A glutamate on a strand of the target sat where the antibody's two chains met, hydrogen-bonded to a heavy-chain tyrosine and salt-bridged to a light-chain arginine. The target was the KEOPS complex Pcc1-like subunit from a Thermoprotei archaeon, and the binder was an Fv. The structures and binding effects described here may be plausible, but all were computed and none was measured.

Target sequence: MHKVELAIEIPERKLLKSLYQSLQAECKAPVDRSGRNIVTVRIVNKNLLISITSKNISNLRAVTNTYLYLIYAALSTLEAVNKY

Starting Fv: VH: EVQLQESGPSLVKPSQTLSLTCSVTGDSVTSDLWSWIRKFPGNKLEYMGYISSEGETYYHPSLKSRISITRDTSKNQHYLQLSSVTTEDTATYYCANRSTYYWGEGTLVTVSA VL: DIVLTQSPATLSVTPGDSVSLSCRASQSLFKFLHWYQQKSHESPRLLIKYANKLHSGIPSRFSGSGSGTDFTLSINSVETEDFGMYFCQQRLMMILTFGGGTKLEIK

Binder residues carry H: or L: for the heavy or light chain, and target residues have no prefix. Numbering is sequential along each chain and follows no antibody scheme. A script made each variant from the best design so far, called the parent.

The first mutation, L:Y50S, replaced a CDR-L2 tyrosine that hydrogen-bonded to the backbone of Glu9. Predicted binding was improved, and the variant became the parent. The serine made no lasting contact with the target, so the contacts did not explain the gain.

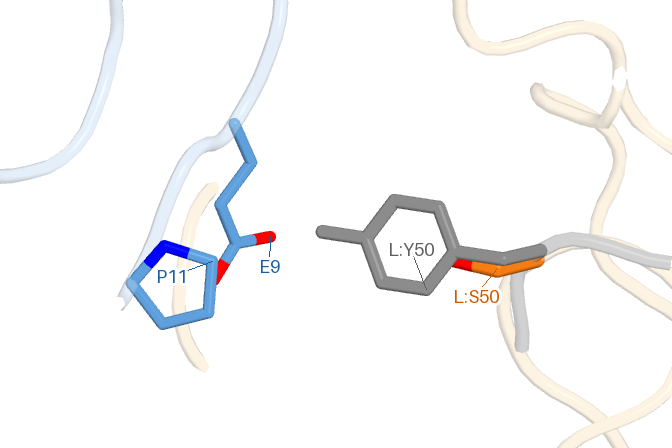
L:Y50S beside Glu9 and Pro11, with the old side chain in gray, the new one in orange and target residues in blue. Only one of the repeated predictions is pictured each time, with dashes for its possible hydrogen bonds; the text goes by what most predictions agree on, which may be fewer bonds.

In CDR-L3, L:L92W enlarged a leucine that lay against Leu6, Ile8 and Leu68 while its backbone hydrogen-bonded to that of Ala7. The variant scored far below the parent and was dropped. It could not be placed reliably on the target, possibly because an indole was too bulky for this space between strand and helix.

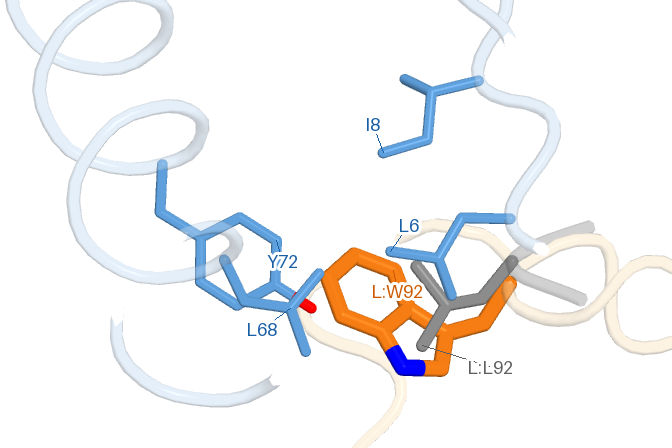
L:L92W laid onto the parent's pose, with Leu6, Ile8, Leu68 and Tyr72.

H:Y58N and L:R91I were made together. The CDR-H2 tyrosine rested on Glu5, and the CDR-L3 arginine, salt-bridged to Glu9 at the start, only grazed Ala7 and Glu9 in this parent. The modelled interface deteriorated sharply, and neither mutation was kept. No dependable binding geometry emerged. Lost packing at Glu5 or lost positive charge near Glu9 could have been responsible, but the effects could not be separated.

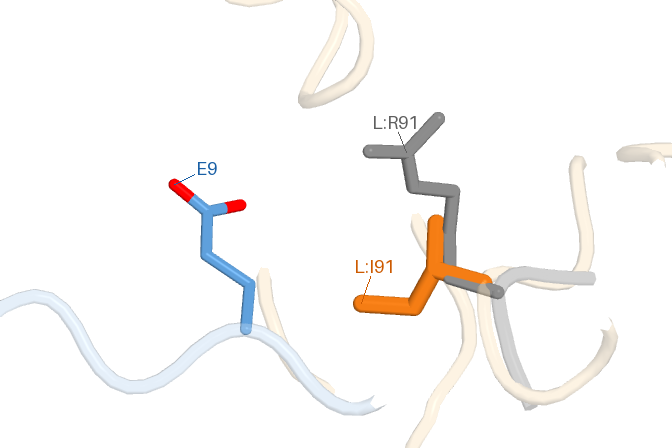
L:R91I shown with Glu9.

H:S31Q lengthened a CDR-H1 serine joined to Asn45 by a backbone hydrogen bond. Predicted binding was essentially unchanged, and the parent stayed. The glutamine found no stable partner, which suggested that the original bond contributed little.

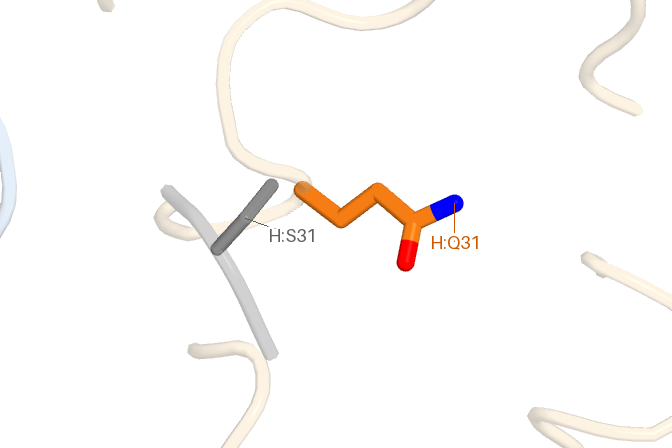
H:S31Q, with no target residue near enough to be drawn.

L:L92Y put a tyrosine in place of the leucine nestled among Leu6, Ile8 and Leu68. It was predicted to be very harmful and was discarded. As with tryptophan, the arrangement of the complex became uncertain, strengthening the inference that a large aromatic ring did not fit where the two backbones paired.

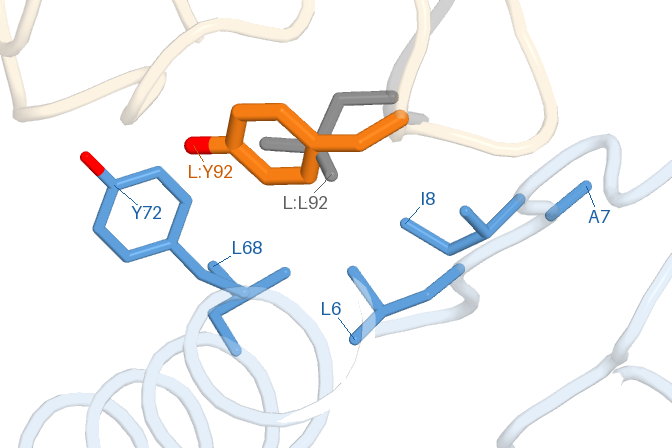
L:L92Y among Leu6, Ala7, Ile8, Leu68 and Tyr72.

In CDR-L1, L:F32L exchanged a phenylalanine that covered Ile8, Tyr72 and Leu75 for a smaller hydrophobic residue. Predicted binding was greatly reduced, so the phenylalanine stayed. The model gave no trustworthy pose. Leucine probably lacked the reach and flat face needed to span this patch from strand to helix.

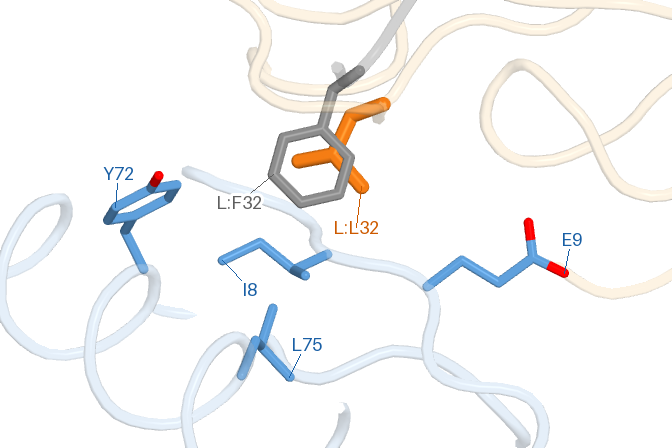
L:F32L with Ile8, Glu9, Tyr72 and Leu75.

L:F32V substituted a short, branched side chain for the same ring over Ile8, Tyr72 and Leu75. This variant also scored far below the parent and was set aside. Its placement was unresolved, again suggesting that hydrophobic character without the ring's size and shape was insufficient.

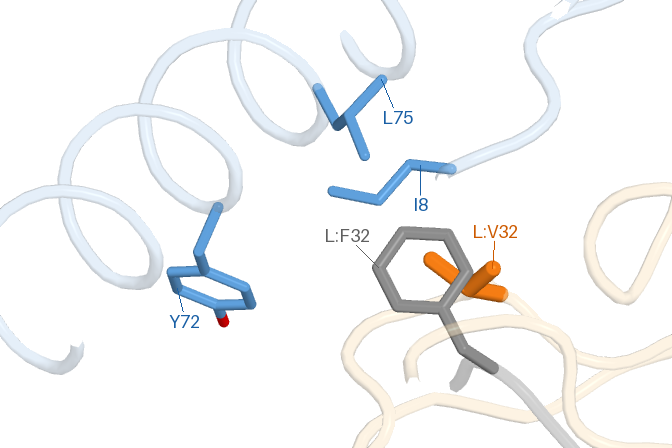
L:F32V with Ile8, Tyr72 and Leu75.

H:S99Y changed a CDR-H3 serine that hydrogen-bonded to Asn47. The modelled interface deteriorated severely, and the mutation was rejected. No new contacts could be assigned with confidence. A tyrosine may have crowded the loop where it approached the target.

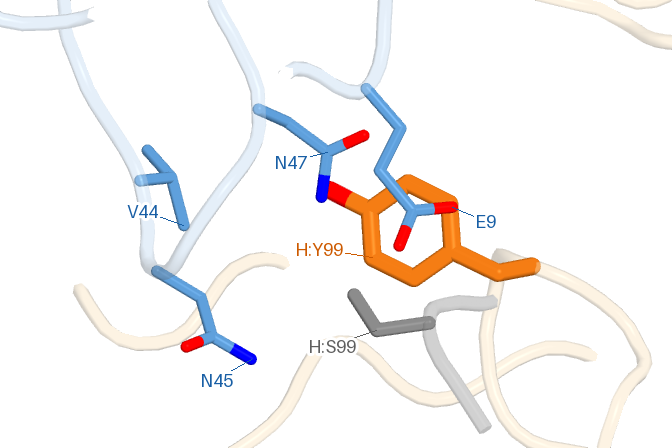
H:S99Y laid onto the parent's pose, with Glu9, Val44, Asn45 and Asn47.

The next variant combined L:F32L, at the ring touching Ile8, Tyr72 and Leu75, with L:S50Y, which returned a serine without steady contacts to the original tyrosine. The pair was predicted to be very harmful and was not carried forward. The binder had no well-defined position. Because L:F32L alone had a similar effect, the missing phenylalanine was the likely cause, and the restored tyrosine did not compensate.

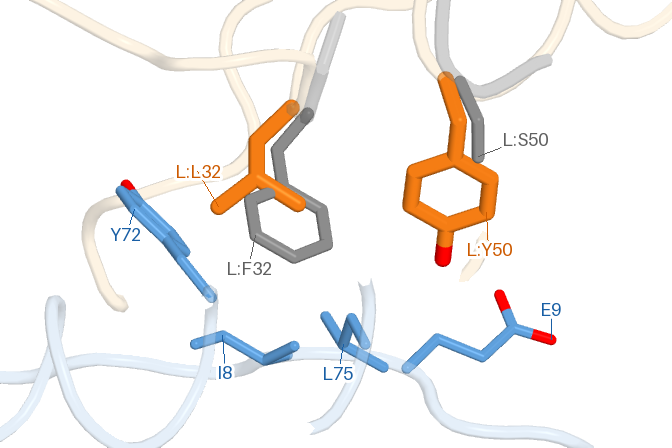
L:F32L and L:S50Y laid onto the parent's pose, with Ile8, Glu9, Tyr72 and Leu75.

H:R98N came with L:F30L. The CDR-H3 arginine only brushed Ala7 and Asn47, whereas the CDR-L1 phenylalanine leaned on Tyr72 and Leu75. Predicted binding was strongly reduced, and the parent was retained. The complex was too uncertain to read. Weaker packing on the helix was one possible reason and a changed CDR-H3 shape another, since neither mutation was tested alone.

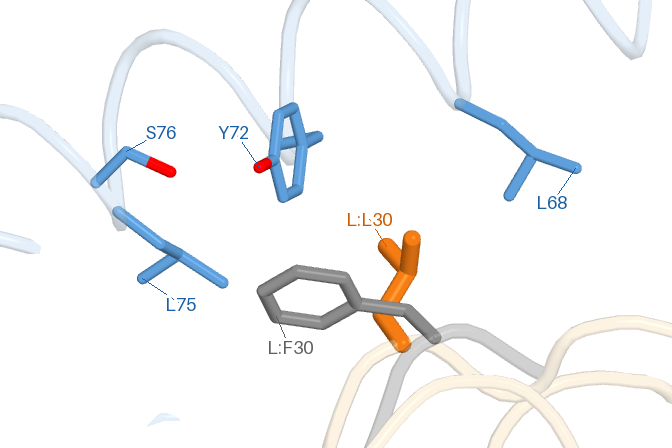
L:F30L near Leu68, Tyr72, Leu75 and Ser76.

H:E56D shortened a CDR-H2 glutamate that formed a salt bridge with Arg42. It was predicted to be harmless but offered no clear gain, and it was not adopted. Aspartate kept the salt bridge, so either length of acidic side chain appeared to serve.

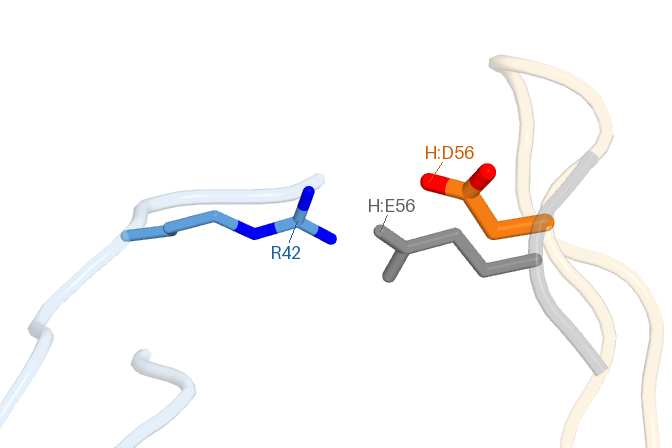
H:E56D beside Arg42.

Nearby, H:Y58R put a positive charge in place of the tyrosine resting on Glu5. The modelled interface improved, and this variant became the parent. Arginine still lay against Glu5 and added a salt bridge to it. Elsewhere, H:Leu33 gained contact with Leu49, and L:Met94 with Leu6. The new charge pair probably outweighed any repulsion from the neighbouring Arg42.

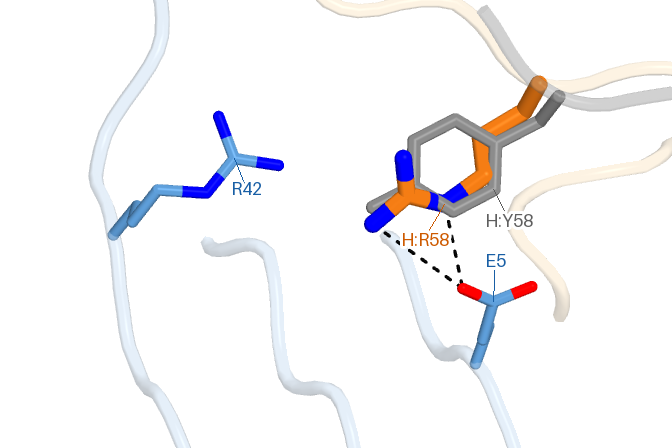
H:Y58R with Glu5 and Arg42.

H:L33F enlarged a CDR-H1 leucine that touched Val44 and Leu49. The variant scored about level with the parent and was not kept. Phenylalanine touched the same residues, and H:Glu54 gained contact with Val44. However, H:Ser99 lost its hydrogen bond to Asn47, and H:Tyr101 lost both its bond and its packing with Glu9. The gains and losses may have cancelled.

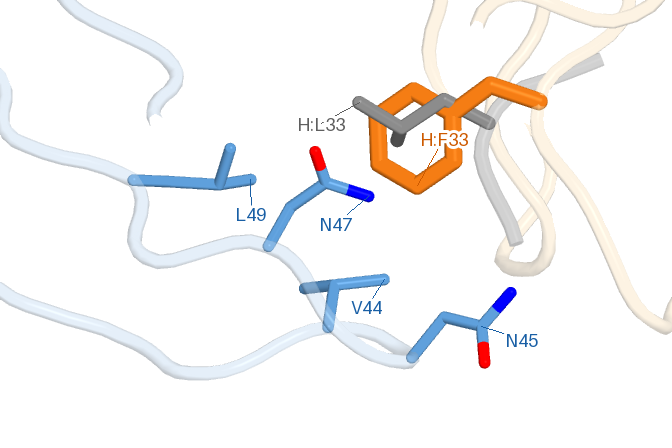
H:L33F with Val44, Asn45, Asn47 and Leu49.

H:S99G removed the side chain of the serine bonded to Asn47. Predicted binding was reduced, and the serine stayed. Glycine held no steady contact, and H:Leu33 lost its packing against Val44 and Leu49. The Asn47 bond had also vanished with H:L33F at no net cost, so a more flexible loop and the lost packing may have mattered more than the bond itself.

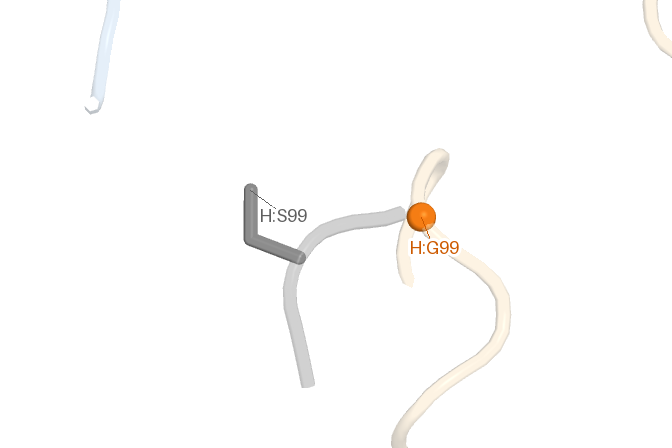
H:S99G with the parent laid onto the variant's pose, and no target residue near enough to be drawn.

L:L92A and L:M93Y altered adjacent CDR-L3 residues. The leucine contacted Leu6, Ile8 and Leu68 and paired with the Ala7 backbone, while the methionine touched Leu6. The variant scored above the parent, and both mutations were kept. Alanine preserved the backbone bond and the Leu68 contact, and tyrosine spread across Val4, Leu6 and Thr64. L:Phe30 gained contact with Asn65, and L:Phe32 with Leu68 and Ile71, although H:Leu33 no longer pressed on Leu49, nor H:Tyr101 on Glu9. The smaller residue may have let the light chain settle against the helix while the tyrosine covered more surface, but neither mutation could be credited alone.

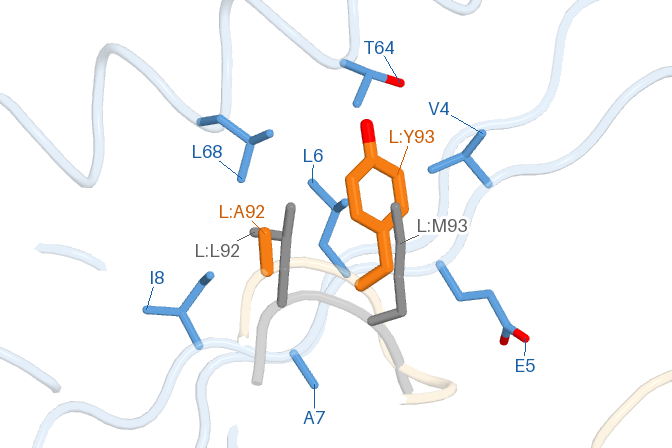
L:L92A and L:M93Y with the strand from Val4 to Ile8, plus Thr64 and Leu68.

The best design overall carried L:Y50S, H:Y58R, L:L92A and L:M93Y. It scored far above the starting Fv, and its interface was predicted with confidence.

Final Fv: VH: EVQLQESGPSLVKPSQTLSLTCSVTGDSVTSDLWSWIRKFPGNKLEYMGYISSEGETRYHPSLKSRISITRDTSKNQHYLQLSSVTTEDTATYYCANRSTYYWGEGTLVTVSA VL: DIVLTQSPATLSVTPGDSVSLSCRASQSLFKFLHWYQQKSHESPRLLIKSANKLHSGIPSRFSGSGSGTDFTLSINSVETEDFGMYFCQQRAYMILTFGGGTKLEIK

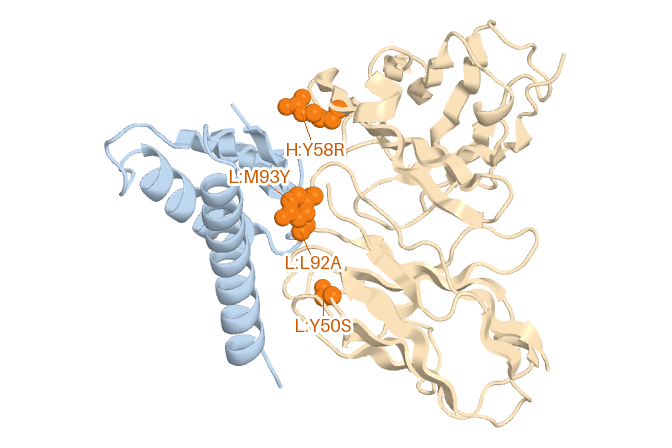
The whole final complex, with the target in pale blue, the binder in pale orange and the side chains that differ from the start as orange spheres.

Taken together, the predictions favored a binder that paired CDR-L3 with the target strand, through backbone bonds from L:Ala92 to Ala7 and from L:Met94 to Glu5, and covered the adjoining hydrophobic surface with aromatic rings. The evidence was clearest for L:Phe32 over Ile8, Tyr72 and Leu75. Support for L:Phe30, and for a small residue at L:92 beside a tyrosine at L:93, came only from paired mutations.

Around this core, the predictions favored complementary charges: arginine at H:58 for Glu5, and either acid at H:56 for Arg42. The final model also held Glu9 with L:Arg91 and H:Tyr101, and Glu79 with L:Lys53, though these were not tested individually. Serine was preferred to tyrosine at L:50, while H:31 tolerated glutamine and H:33 tolerated phenylalanine. The predictions argued against large aromatics at L:92, smaller aliphatic residues at L:32, and either tyrosine or glycine in place of H:Ser99.